User: The target is the bacterial ascorbate-specific phosphotransferase enzyme IIB component.

Target sequence: MLNILCVCGNGMGTSTILKISVKKICDEHNIDAAVESCSFGEALSFITTTDLVLTSPEWAGMLPPSNAVIAETKNLIDTAAVTETLLAAVKEHFPNEIK

Starting binder: SNSRRPSAEELRAVRRAARVLRRQASGEDAAEIRSMLDALERVAPRNSYDDVEDFLLVIYYAIREPDPDDKQELLNTARRFLRRMQQ

Computed backbone of the complex, before any changes:
Amino acid sequence: MLNILCVCGNGMGTSTILKISVKKICDEHNIDAAVESCSFGEALSFITTTDLVLTSPEWAGMLPPSNAVIAETKNLIDTAAVTETLLAAVKEHFPNEIK
Amino acid sequence: SNSRRPSAEELRAVRRAARVLRRQASGEDAAEIRSMLDALERVAPRNSYDDVEDFLLVIYYAIREPDPDDKQELLNTARRFLRRMQQ
Repeated sequence: MLNILCVCGNGMGTSTILKISVKKICDEHNIDAAVESCSFGEALSFITTTDLVLTSPEWAGMLPPSNAVIAETKNLIDTAAVTETLLAAVKEHFPNEIK
Repeated sequence: SNSRRPSAEELRAVRRAARVLRRQASGEDAAEIRSMLDALERVAPRNSYDDVEDFLLVIYYAIREPDPDDKQELLNTARRFLRRMQQ
């Protein structure tokens, strides 16, 4: 099971929207995932148990060091961009999590 | 955190957006959504514009969400967000 963390700036709303979108994408594409969201400040608490981070470039550059794969897209509410970015990362780094 | 409070122009934009969202709200959650938007307008001047905008975005998506469980997750986020802004 893939642990996905959606990191948004300070937006509680944007984080929830992204989390729901990613859950739907994973369900549609048969990806076995647990999806969580957080603000950047909260990321330290989650990053060490996370397999894949989905975020924007400005936050990606400031994340603490970890073994997580970092997937970036400029517009976290653009579902097509999020889908493309997420699927590319999963296919490359976690292909066995696709059923 | 350190985000600026809304300008007068930004507060006018918030009122316009809230008016649109009140009209779009439908179904069993519509009364609660309208009540939350009323409360948001009252607290907007003393909260950061980024937080006010982010709240409006949550309501926008909640209104449009067809899955009832996902809609409730969005509405729960909106409820928590509003409580924080009212403090």

All structures and binding effects here are computed predictions, not experimental measurements.

What happens in the first trial, R80A+F81Q in the binder's helix 4?

Advisor: The pair gives a large predicted gain and is carried forward. Binder position 80 only grazes target M12 as either arginine or alanine, while Q81 rests against M12 as F81 did. Elsewhere, binder L74 loses contact with target T16. These contacts do not explain the gain, and neither replacement can be credited alone.

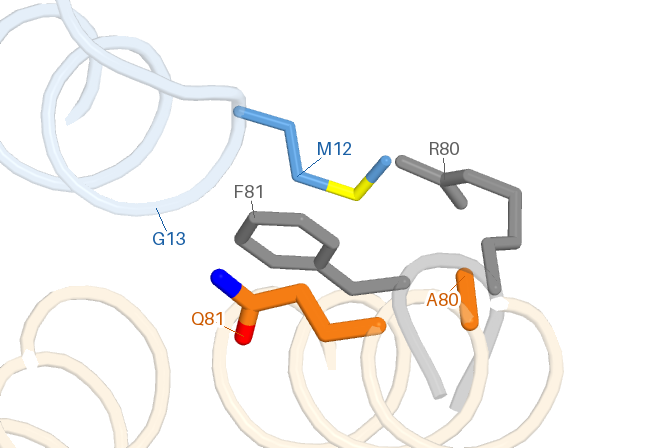
R80A+F81Q beside target M12 and G13, with old side chains gray, new ones orange and target residues blue. Dashes in these pictures mark polar contacts in a single prediction; the text goes by what most predictions agree on, which may be fewer bonds.

User: What about D70Y, also in helix 4?

Advisor: It is computed to be favorable and joins the best design so far. Binder D70 touched target I20 and formed a salt bridge with K24. Y70 gives up that charge pair but lies against target I20, K23 and K24. Its ring may suit the nonpolar surface formed by isoleucine and the lysines' carbon chains.

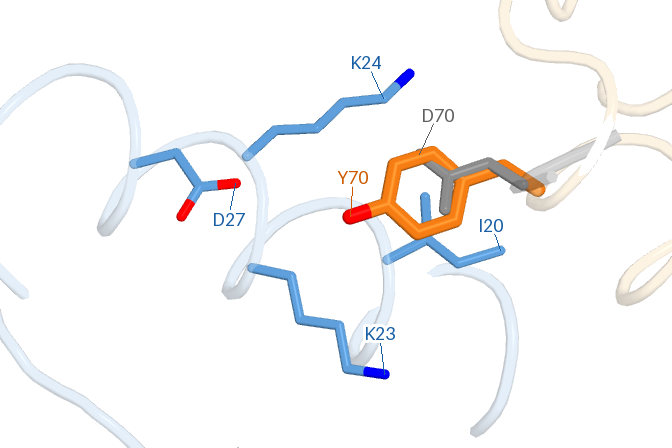
D70Y with target I20, K23, K24 and D27.

User: How does L74A+Q81M fare in the same helix?

Advisor: The calculation disfavors it, so L74 and Q81 stay. Binder L74 sat against target I20, whereas alanine hardly reaches T16 or I20. M81 keeps the contact with target M12 and adds G13, and binder E73 gains a salt bridge to target K23. Lost leucine packing may outweigh these additions, but this trial cannot separate the replacements.

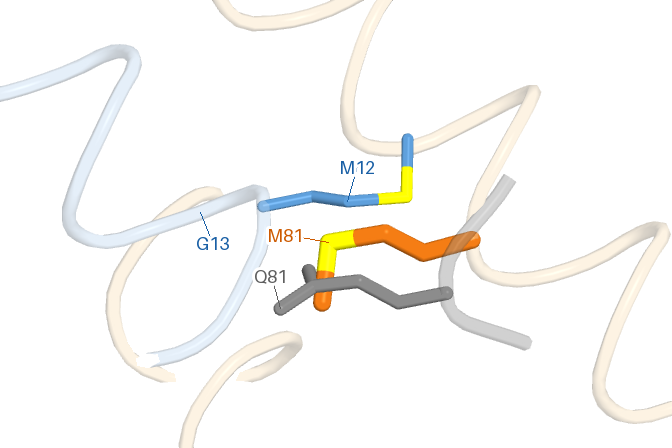
Q81M with target M12 and G13.

User: And E65D, in the loop between helices 3 and 4?

Advisor: A large loss is predicted, and E65 is kept. The glutamate forms a salt bridge with target K24. Aspartate has the same charge but is one carbon shorter, so reach may matter, although the variant cannot be placed reliably enough to tell.

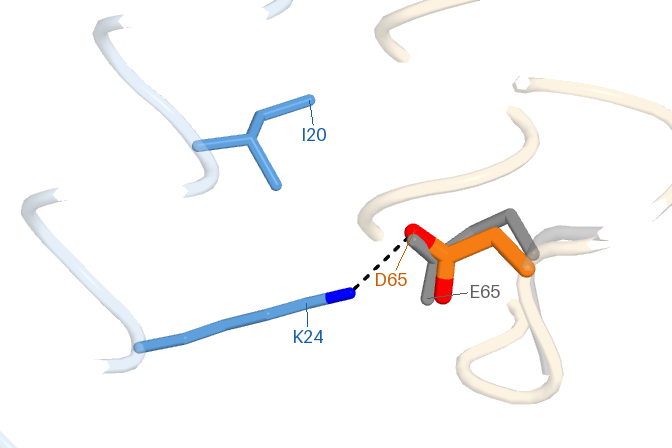
E65D with target I20 and K24.

User: What does V14I do in helix 1?

Advisor: It is expected to hurt, so valine remains. Neither side chain makes a lasting contact with the target, and the interface does not explain the cost of the extra carbon.

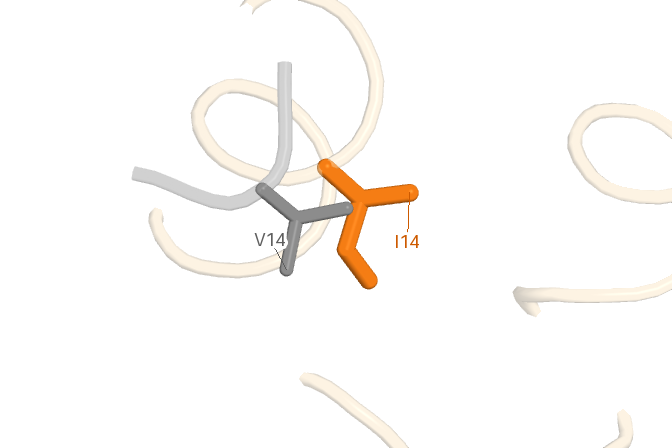
V14I, with no target residue close enough to draw.

User: The next trial is A62F in helix 3. What is the result?

Advisor: It is strongly disfavored by the calculation and is dropped. Neither residue consistently touches the target. A bulky ring might crowd the binder's own structure, but the contacts offer no direct explanation.

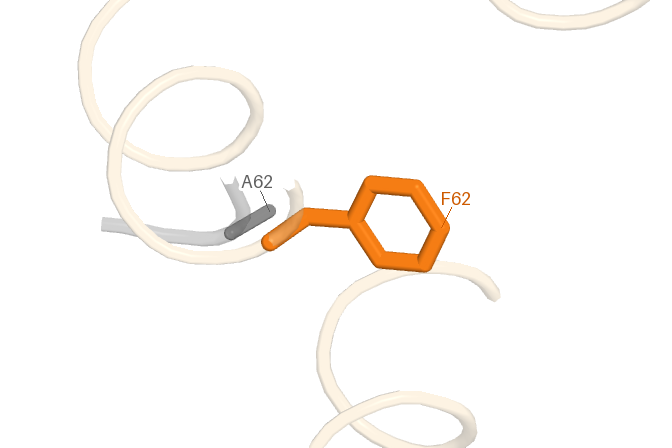
A62F, with no target residue near enough to show.

User: What about Y61E, one position earlier?

Advisor: This brings a large predicted loss, so Y61 stays. Both side chains touch target I17, but a charged carboxylate is probably a poorer partner for isoleucine than an aromatic ring. A new hydrogen bond from binder Y70 to target D27 and a salt bridge from binder E73 to target K23 do not compensate.

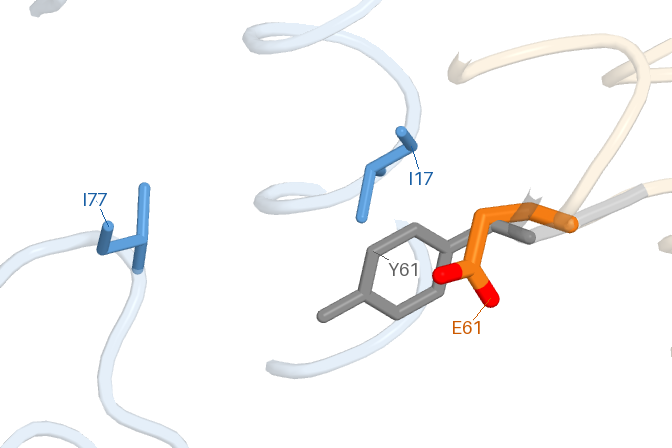
Y61E with target I17 and I77.

User: How does E53M in helix 3 compare?

Advisor: It is computed to be highly unfavorable, and E53 is retained. The replacement trades a negative charge for a nonpolar chain, but neither residue engages the target steadily, so the contacts leave the result unexplained.

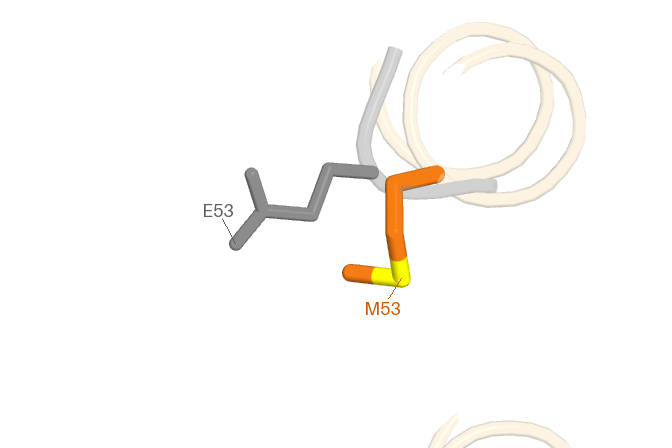
E53M, with no target residue within drawing range.

User: And its neighbor, D54S?

Advisor: That is expected to hurt greatly, so D54 remains. The aspartate nestles against target G11 and G13, hydrogen bonds to the backbone of G13 and T14, and also hydrogen bonds to the T14 side chain. Serine only brushes G13 and T14. Backbone NH groups near the start of a helix often welcome a carboxylate, which likely explains why a short, neutral side chain cannot substitute.

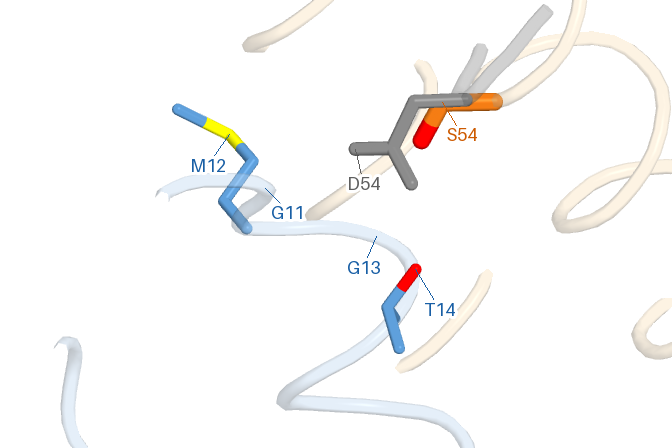
D54S with target G11, M12, G13 and T14.

User: What happens with L74A alone?

Advisor: It gives a predicted loss and is set aside. Leucine's contact with target I20 again gives way to a faint touch on T16 and I20. Binder Y70 gains a hydrogen bond to target D27, and binder E73 a salt bridge to target K23, but the lost nonpolar bulk appears to matter more. L74A could therefore account for the earlier paired loss, leaving Q81M unresolved.

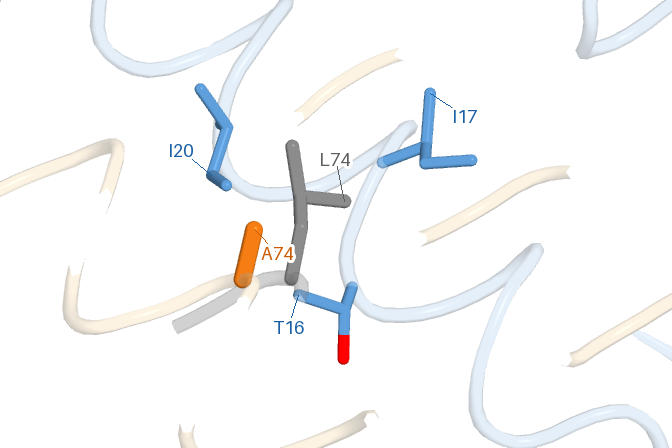
L74A with target T16, I17 and I20.

User: Back in helix 3, what does L57F do?

Advisor: The calculation strongly disfavors it, so leucine stays. Binder L57 fits against target I17 and I77, while phenylalanine only skims I17. Both are hydrophobic, which suggests that this spot depends on shape and accommodates a rigid ring poorly.

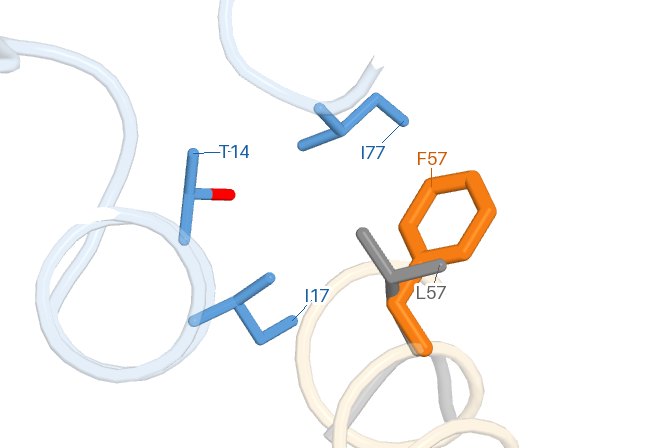
L57F with target T14, I17 and I77.

User: How about A17R in the binder's helix 1?

Advisor: It is expected to help and becomes part of the best design so far. Neither alanine nor arginine holds a contact with the target. An effect on the binder's fold or overall charge is possible, but the contacts do not reveal the cause.

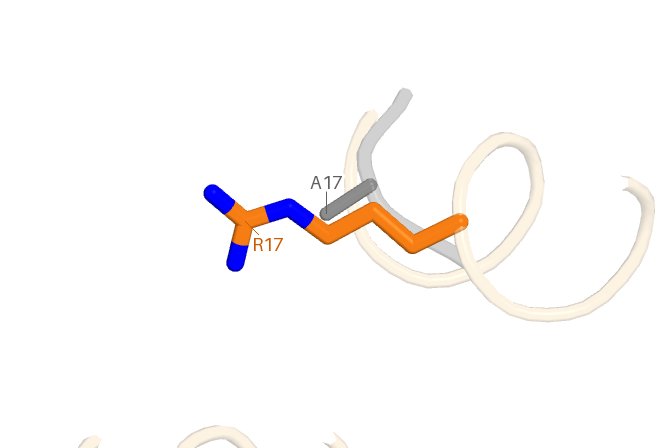
A17R, with no target residue close enough to draw.

User: What follows from E73F in helix 4?

Advisor: A large predicted loss follows, and E73 is kept. The glutamate forms salt bridges with target K19 and K23 and leans against I20. Phenylalanine cannot pair with those positive charges, a plausible reason for the loss, though the variant has no dependable modelled position on the target.

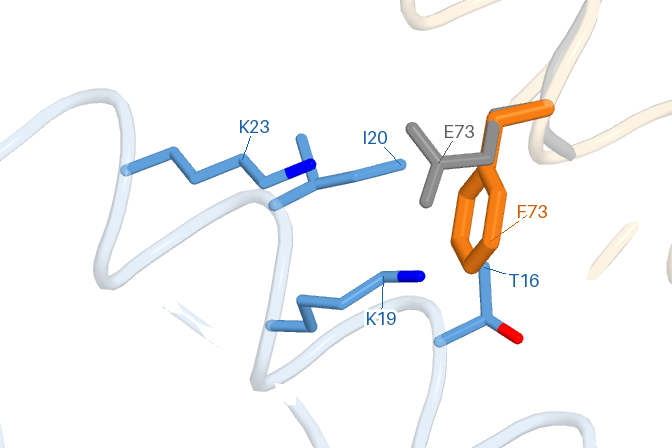
E73F laid onto the earlier design's pose, with target T16, K19, I20 and K23.

User: And Y61M+Y70F, spanning helices 3 and 4?

Advisor: Together they are computed to be very unfavorable, so both tyrosines stay. Binder Y61 contacts target I17, and binder Y70 covers target I20, K23 and K24. The pair removes the ring at 61 and the hydroxyl at 70. The variant's placement is uncertain, and the loss cannot be assigned to either change.

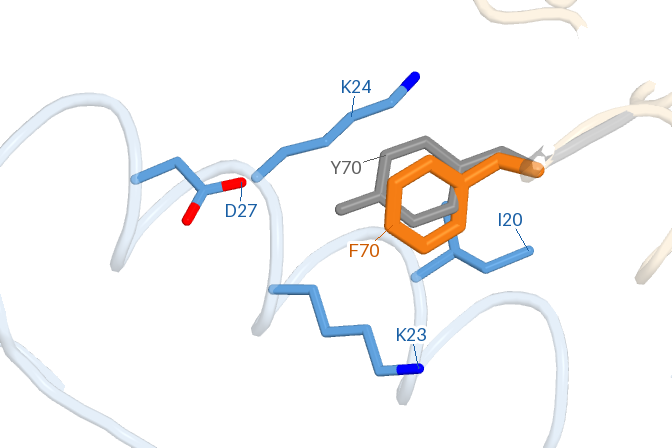
Y70F laid onto the earlier design's pose, with target I20, K23, K24 and D27.

User: Returning to the loop, how does E65I fare?

Advisor: It is expected to hurt substantially and is not adopted. The salt bridge to target K24 disappears, and isoleucine makes only glancing contact with target I20. Taken with E65D, this suggests that the position needs both negative charge and glutamate's length.

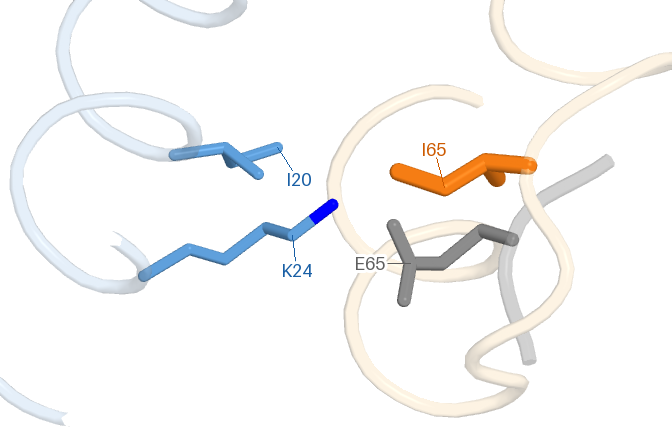
E65I with target I20 and K24.

User: What if Y70D restores the starting residue?

Advisor: The calculation finds essentially no change, so Y70 stays. Aspartate keeps the contact with target I20 but loses those with K23 and K24. This tempers the earlier predicted gain from D70Y. The binder now carries A17R, but the contacts do not establish why the comparisons differ.

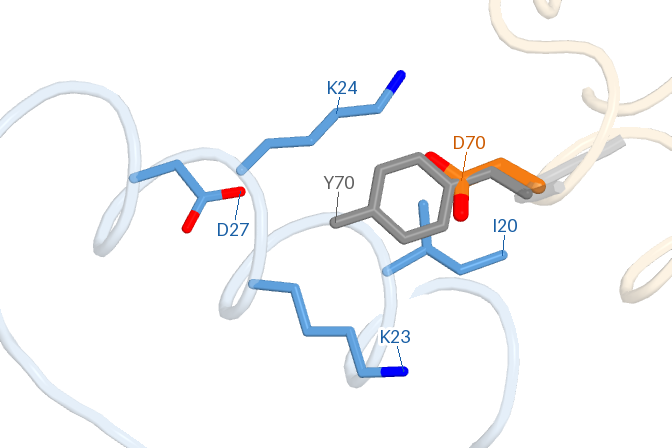
Y70D with target I20, K23, K24 and D27.

User: What about E73Q+T77S in helix 4?

Advisor: The pair is disfavored by the calculation, and neither is kept. Neutral Q73 loses the salt bridges to target K19 and K23, only brushing T16, I20 and K23. Binder S77 still touches target T16, but lacks threonine's hydrogen bond to it and its contact with target M12. Binder L74 gains contact with target I17. Either replacement, or both, could cause the loss.

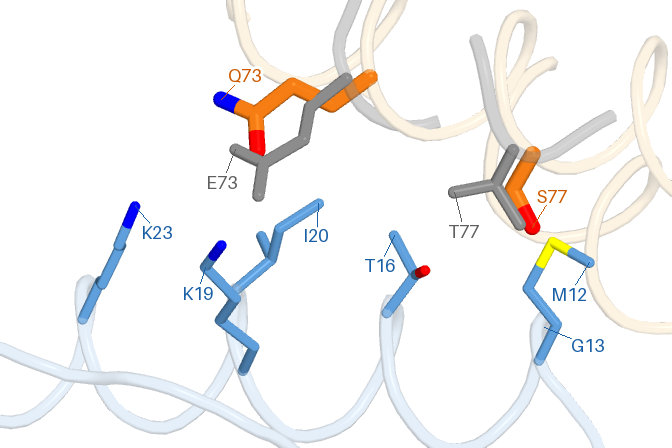
E73Q+T77S with target M12, T16, K19, I20 and K23.

User: And Y70I?

Advisor: It yields a predicted loss, so tyrosine remains. Isoleucine meets target I20 but not K23 or K24. Aspartate lost the same contacts without a penalty, so coverage alone is not the explanation. Perhaps this lysine-rich patch accepts a broad ring or a negative charge, and isoleucine offers neither.

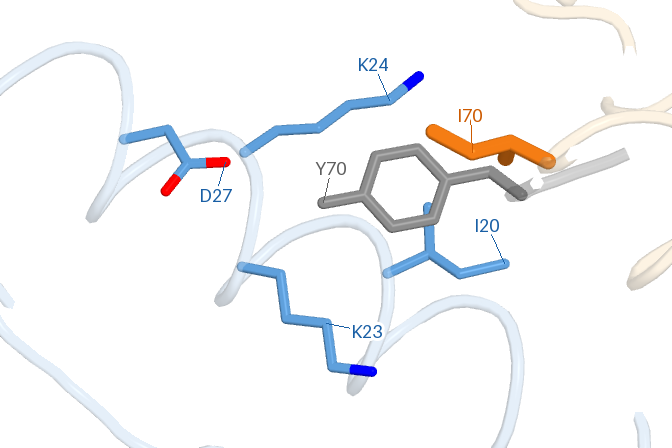
Y70I with target I20, K23, K24 and D27.

User: Which design is best overall?

Advisor: It carries A17R+D70Y+R80A+F81Q, with a large predicted gain over the start and a confidently modelled interface.

Final sequence: SNSRRPSAEELRAVRRRARVLRRQASGEDAAEIRSMLDALERVAPRNSYDDVEDFLLVIYYAIREPDPDYKQELLNTARAQLRRMQQ

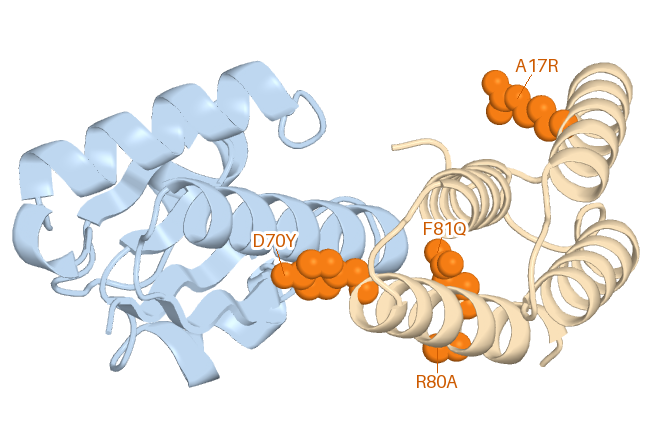
The final complex, with the target pale blue, the binder pale orange and side chains that differ from the start as orange spheres.

User: What does this target want from a binder?

Advisor: The predictions favor nonpolar contacts flanked by acidic anchors, supplied by binder helices 3 and 4 and their connecting loop. The anchors are D54 at target G13 and T14, E65 reaching target K24, and E73 pairing with target K19 and K23. Between them, leucine at 57 and tyrosine at 61 suit target I17, and leucine at 74 suits target I20.

At binder position 70, tyrosine is favored over isoleucine, though its advantage over aspartate is uncertain. Binder T77 hydrogen bonds to target T16, and A80 with Q81 is favored near target M12, but none of these is isolated by a trial. Binder V58 and R84 touch target G13 and M12 respectively and remain untested.

The calculations argue against shortening or neutralizing the anchors, putting an acid at 61, shrinking 74 or placing phenylalanine at 57. Binder positions without steady target contacts also matter: the predictions favor arginine at 17 and keeping V14, E53 and A62.